User: The target is UPF0738 protein D0469_13030 from Bacillaceae.

Target sequence: MKQKVTIAKAEWRGSELALVPGNETDLSVLKPKGQLLVDSDGLSFIYITEDDEDYIYISLPEAIWPELNVALRENSSVVAVSGGTQLELIGIHSELEYLIENIKGNGNYGEELVKRVEEIFFAESEF

Starting minibinder: MNAEVRRIFYMAADEAVGNGKDTYEVVKGVVDGYVDANVKDEKKKRSYKVVLISKVMMYAYELSQ

A model of the two together, with the target as the first chain:
Amino acid sequence: MKQKVTIAKAEWRGSELALVPGNETDLSVLKPKGQLLVDSDGLSFIYITEDDEDYIYISLPEAIWPELNVALRENSSVVAVSGGTQLELIGIHSELEYLIENIKGNGNYGEELVKRVEEIFFAESEF
Amino acid sequence: MNAEVRRIFYMAADEAVGNGKDTYEVVKGVVDGYVDANVKDEKKKRSYKVVLISKVMMYAYELSQ
């Protein structure tokens, strides 16, 4: 049984950020739960969805974080797209905003995860 | 997280996965209960919950593979 859908790339469709899974996925069976977790070992965020039977993790690996940061700063819609189906990742802006602040300087998340979050989401120093 | 607390959370995840229960709700329930009872600083409760829920849910995923 599949429990994780890994995003392989992020593409802009006008002002909307499209997240494309590495494997074709029927996104129409998924319900978004609007919650974001951290996979410290995998250097990824996990967006929680569910189908009829279980939670399905959408993995947002660090490779796409630069585009997620742009979407966060510009308040752009974030949509997973695959095989003619799509799923808006509702709640991701508020979850991601909280999460990157919670991770900043927080060794509980593991040194490498913290470093990557700081480098990608906080590259420009605050004044 | 000390070894006893980690064991309790991971056992709850094991049972949820093994019994076909709602793993997220079970994990959230045990983590929230622990943090609410043991962390006095209200500002830090959400921070600890997110860290702990994340760790246990990744354990539950690895267990199911």

All structures and outcomes here are computed predictions, not measurements.

The first trial is K43R, at a binder lysine with no steady target contact. Does it make the binder bind better?

Advisor: No, predicted binding stays about the same. R43 also finds no lasting partner, though binder Q65 gains a hydrogen bond to the backbone of target K2. The mutation is not kept.

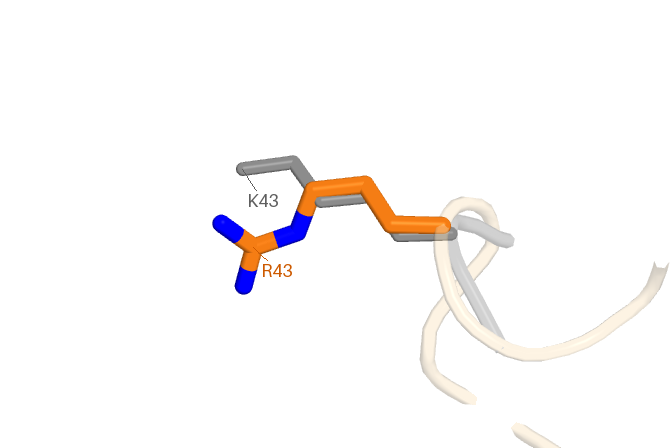
K43R, with the old side chain gray and the new one orange; target residues, blue in close-ups, are too distant to appear. Here and below, any dashes link polar atoms that lie close in one sampled model; a bond that most other predictions lack is treated as absent in the text.

User: Binder E25 only grazes target Y55. Does E25L leave binding intact?

Advisor: Yes, predicted binding is essentially untouched. Leucine brushes the same ring just as lightly, apparently burying little, and the starting design stays.

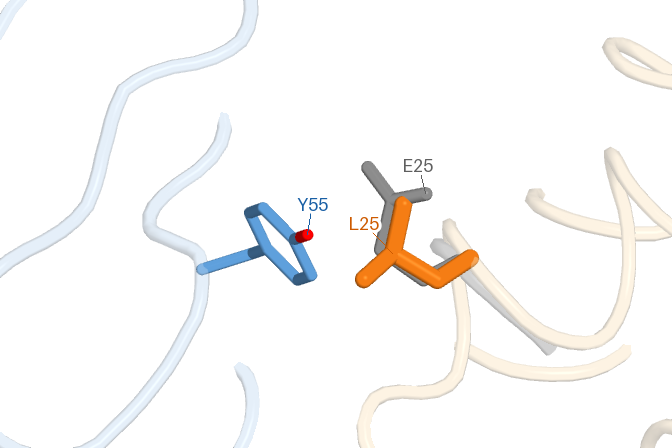
E25L beside target Y55.

User: Binder R46 forms a salt bridge with target E95 and rests on Y98. Binder M57 lies against target L37 and Y57, its backbone hydrogen-bonding to the latter. Does R46H/M57Q strengthen or weaken the complex?

Advisor: It greatly weakens the predicted complex and is dropped. No reliable binding arrangement emerges. Losing either the salt bridge or methionine's nonpolar packing could be responsible.

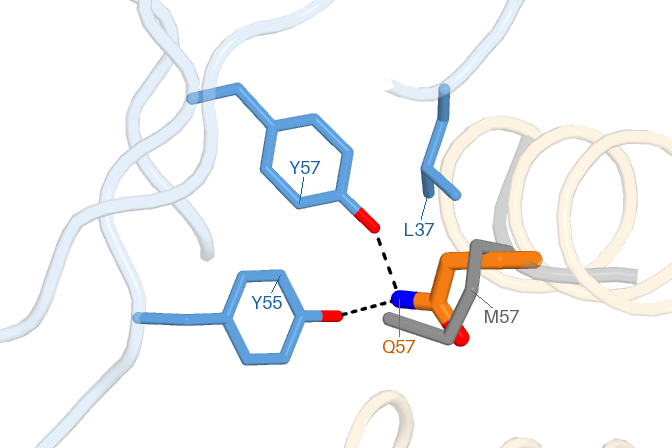
M57Q with target L37, Y55 and Y57.

User: Y24K/R46W/M58R replaces that arginine again, along with binder Y24, which hydrogen-bonds to target Q35 and touches Y55, and binder M58, which contacts target D39 and Y57. Does it bind more poorly, as my colleague thinks?

Advisor: Yes, far more poorly in the prediction, so it is discarded. The binder's placement becomes uncertain. Two new charges at packed positions may be costly, but none of the mutations is isolated.

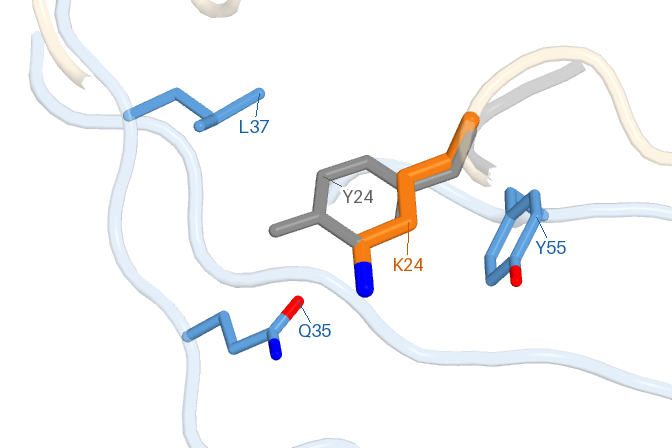
Y24K, laid onto the earlier pose, with target Q35, L37 and Y55.

User: Binder E25 and I53 skim target Y55 and L37 respectively, while binder K55 hydrogen-bonds to the backbone of target N108. Is E25P/I53V/K55A tighter, looser or the same?

Advisor: Looser, as modelled, so the starting design stands. P25 and V53 keep their light contacts, but A55 has no steady partner. Among other changes, binder S47 trades hydrogen bonds with target Y98 and N102 for one with N108. The lost bonds may outweigh the gains.

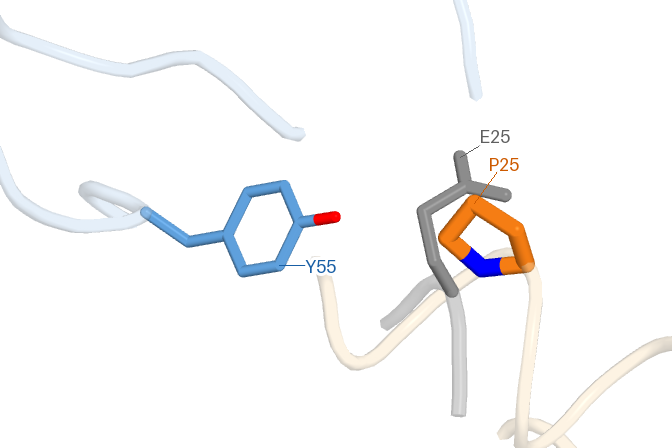
E25P beside target Y55.

User: M58Q alone changes the methionine lying against target D39 and Y57. How does predicted affinity change?

Advisor: Predicted affinity falls sharply, leaving no trustworthy pose, and M58 stays. Glutamine is similar in length but polar, which suggests this site needs a nonpolar side chain despite the nearby aspartate.

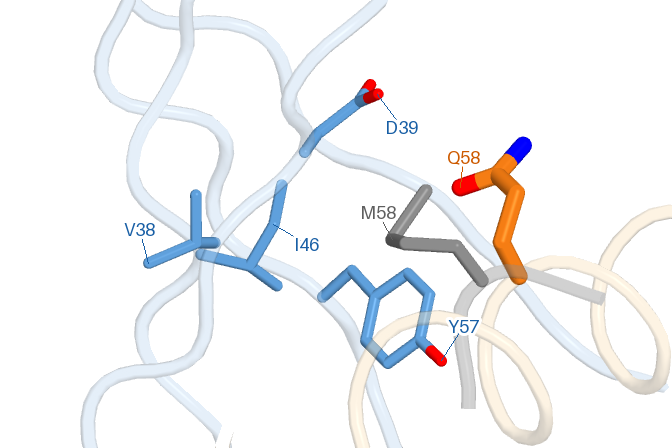
M58Q with target V38, D39, I46 and Y57.

User: Y24E/M58Y/Y61Q changes binder Y24, on target Q35 and Y55, the same methionine, and binder Y61, on target K4 and Y57. Does it bind better?

Advisor: No, it is predicted to bind far worse and is set aside. With no dependable pose, I can only infer that removing two contacting rings, crowding the methionine's site, or both, spoils the fit.

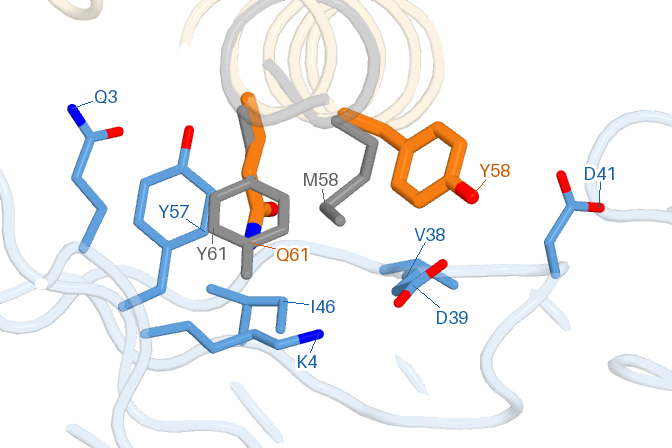
Y61Q and M58Y, laid onto the earlier pose, with target K4, D39, I46 and Y57.

User: Y61R/S64M/Q65K also takes the ring off target K4 and Y57, and changes two binder residues without steady contacts. Does binding stay intact?

Advisor: No, predicted binding is badly impaired, and the variant is dropped. It cannot be placed with confidence. Since only Y61 has steady contacts to lose, its replacement is the likeliest cause, though unproven.

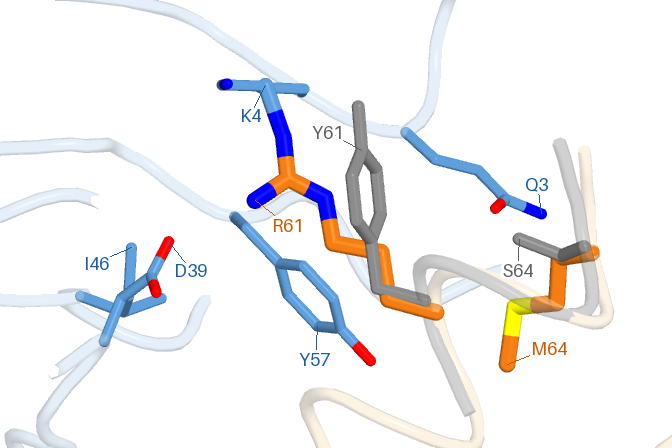
Y61R and S64M with target Q3, K4, D39 and Y57.

User: Binder I53 makes only glancing contact with target L37. Does I53Q strengthen or weaken the complex?

Advisor: It strengthens the modelled complex and becomes the best design so far. Q53 settles against target L37 and hydrogen-bonds to target Q35. Glutamine probably suits this mixed surface because its carbon stem can pack while its amide reaches a polar partner.

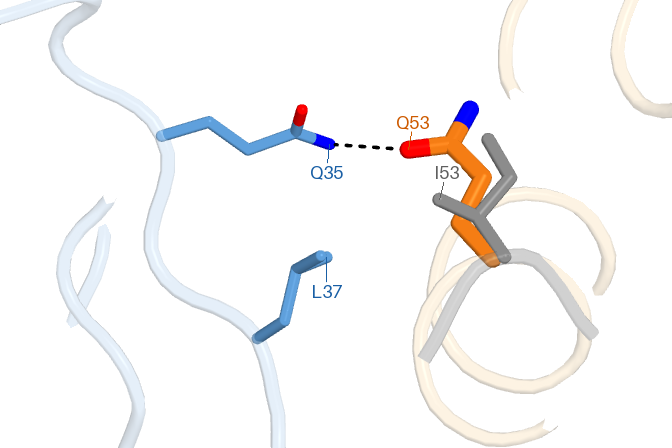
I53Q with target Q35 and L37.

User: In that design, binder V50 lightly touches several target residues, including L37, Y98, L99 and N102, and binder Y61 contacts target K2, K4 and Y57. My colleague expects V50A/Y61I to bind more poorly. Is that so?

Advisor: No, it is predicted to bind more strongly, and both mutations carry forward. A50 makes only faint contacts, and I61 packs just against target Y57. However, the binder shifts: its M58 reaches target I46, its S64 hydrogen-bonds to target Q3, and its D22 leaves the like-charged target E50. Contacts with target K33, including a salt bridge, are lost. The smaller side chains may allow better seating overall, but neither can take sole credit.

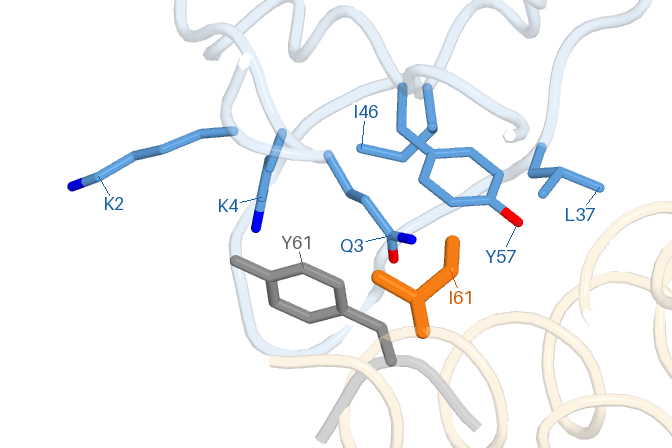
Y61I with target K2, K4, I46 and Y57.

User: Binder K21 has no steady contact, binder V51 sits on target N108 and Y109, and binder I61 on target Y57. What is the verdict on K21V/V51Y/I61L: tighter, looser or the same?

Advisor: Looser, by prediction, so it is not kept. V21 stays clear of the target and L61 retains its neighbor. Y51 keeps its packing and hydrogen-bonds to the backbone of target N108, while binder K55 loses its own bond there. The bulky tyrosine may displace the lysine, though the other mutations could contribute.

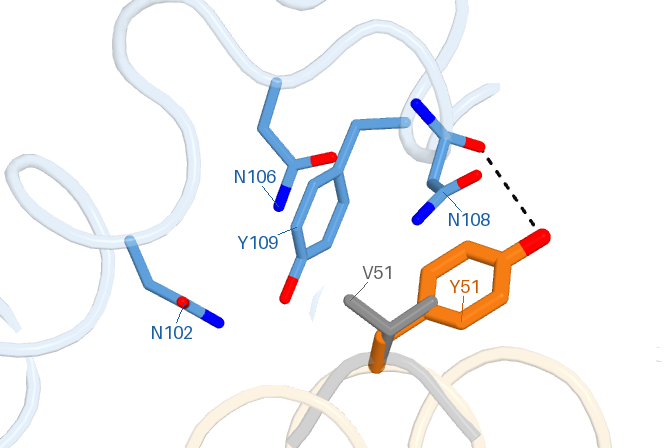
V51Y with target N102, N106, N108 and Y109.

User: Binder D14 lacks steady contacts, binder Q53 now only brushes target L37, and binder I61 rests on target Y57. Describe the change in predicted affinity with D14E/Q53I/I61Y.

Advisor: Predicted affinity falls, and the best design so far stands. E14 and I53 add no contacts. Y61 regains target K2 and K4, but binder M57 loses its packing with target Y57, binder M58 leaves target I46, and binder S64 loses its bond to target Q3. These two reversions seem to undo the improved seating.

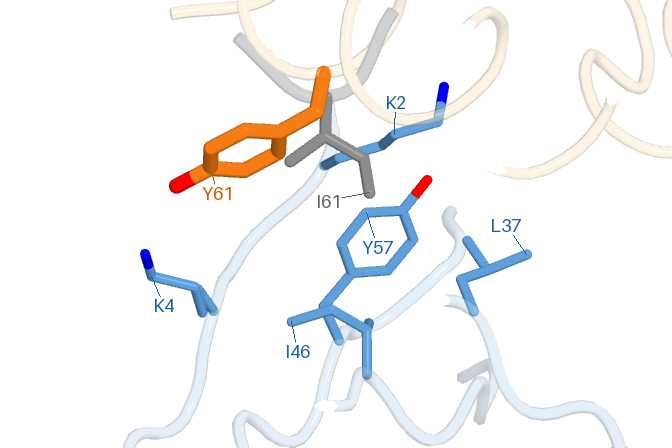
I61Y with target K2, K4, I46 and Y57.

User: Binder E25 grazes target Y55, binder V26 has no steady partner, and binder A50 just reaches target Y98, L99, N102 and Y109. Does E25P/V26E/A50L improve binding?

Advisor: Yes, predicted binding goes up, and all three carry forward. L50 packs against target Y98 and N102, and P25 against target Y55, while E26 stays out of contact. Binder N2 and V5 also engage target N108, although some contacts elsewhere are lost. Leucine plausibly fills space that alanine leaves empty, but its effect is not isolated.

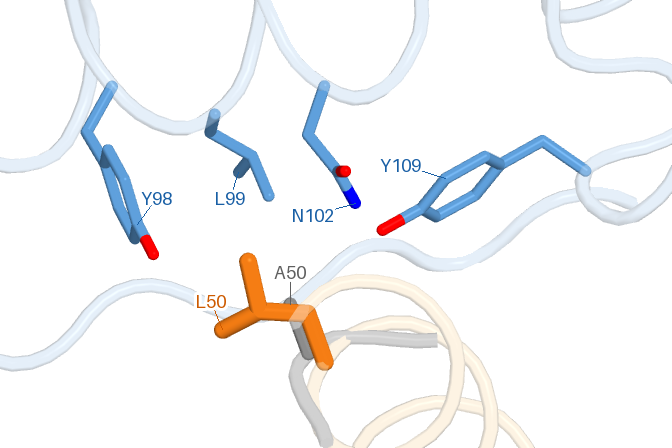
A50L with target Y98, L99, N102 and Y109.

User: Binder S54 sits against target V38 and hydrogen-bonds to its backbone. Does S54M leave binding intact?

Advisor: No, it severely impairs predicted binding, so serine stays. No convincing pose remains. Methionine cannot replace the hydroxyl's hydrogen bond and is probably too large for a spot so near the target's backbone.

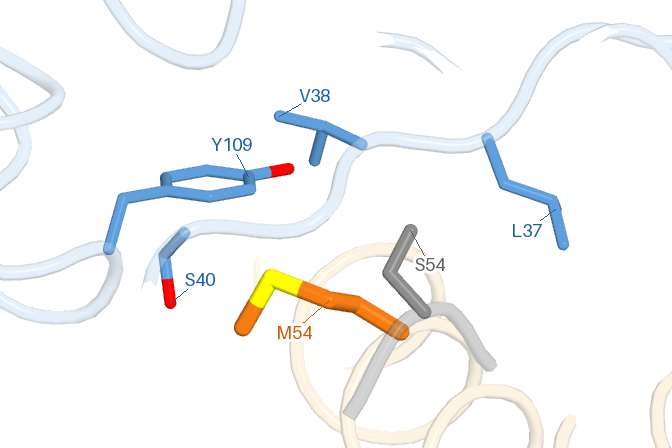
S54M with target L37, V38, S40 and Y109.

User: Binder E15 has no steady contact, binder A60 skims target K2, and binder I61 now touches target K2 and Y57. Does E15D/A60L/I61F strengthen or weaken the complex?

Advisor: It strengthens the predicted complex, becoming the best design so far. F61 spreads across target K2, Q3, K4 and Y57, and the backbones of binder Y24 and S47 gain hydrogen bonds to target Y55 and N102 respectively. D15 and L60 make no lasting contact, so the broad ring is the likeliest contributor, though they could act indirectly.

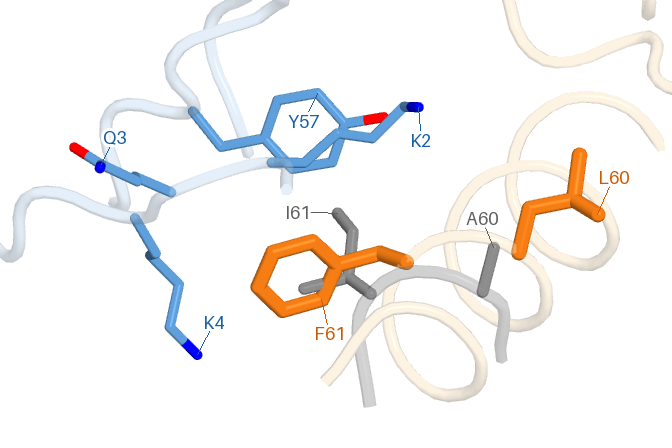
I61F and A60L with target K2, Q3, K4 and Y57.

User: Binder M1 rests on target N108, binder Q53 grazes target L37, and binder M58 lies against target D39 and I46. Is my colleague right that M1I/Q53H/M58E binds more poorly?

Advisor: Yes, predicted binding is far poorer, and the variant is rejected. Its placement is too uncertain to show contacts. M58E would put a negative charge beside the target's acidic D39 and nonpolar I46, a likely cause given the outcome of M58Q alone.

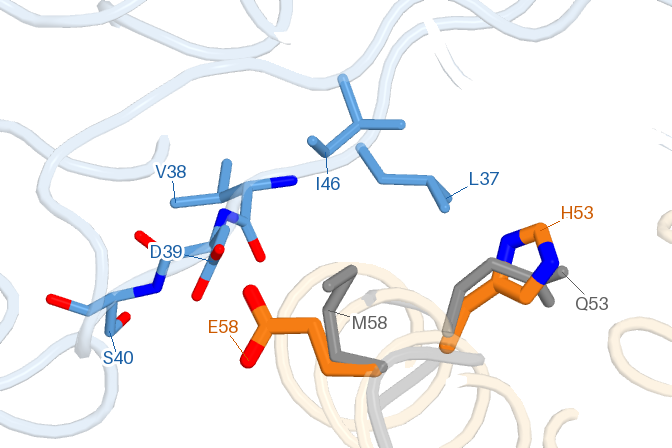
M58E and Q53H, laid onto the earlier pose, with target L37, D39 and I46.

User: Which design is best overall?

Advisor: The one carrying E15D/E25P/V26E/V50L/I53Q/A60L/Y61F relative to the start. It is predicted to bind far better than the starting design, with a confidently modelled interface.

Final sequence: MNAEVRRIFYMAADDAVGNGKDTYPEVKGVVDGYVDANVKDEKKKRSYKLVLQSKVMMYLFELSQ

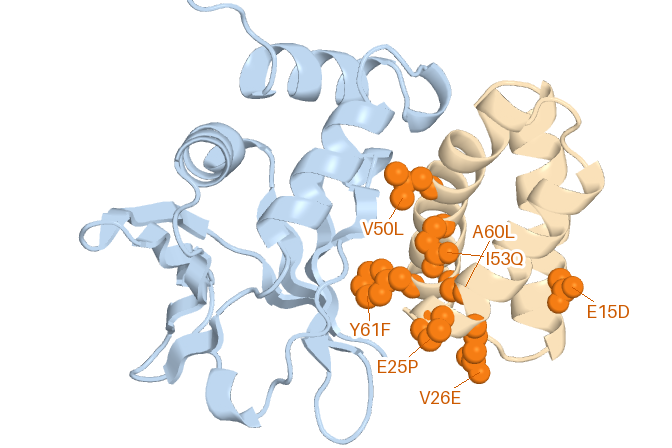
The final complex, with the target pale blue, the binder pale orange and side chains that differ from the start as orange spheres.

User: What does this target want from a binder?

Advisor: The predictions favor an interface carried mainly by the binder's third helix. Single mutations give the clearest evidence: a small hydrogen-bonding serine at 54 against the backbone of target V38, and a flexible, nonpolar methionine at 58 against target D39 and I46. Glutamine at 53 also helps, although its bond to target Q35 does not persist.

Combined mutations suggest leucine at binder position 50, against target Y98, L99 and N102, and phenylalanine at 61, across target K2, Q3, K4 and Y57. They also tentatively support keeping binder Y24 and M57 on the patch around target L37 and Y55, binder R46 on target Y98, and a compact binder V51 on target N108 and Y109.

The predictions disfavor bulk at binder position 54 and polar or charged replacements at 58, and possibly glutamine or arginine at 61. Lone changes at positions that scarcely reach the target, such as K43R and E25L, bring no predicted gain.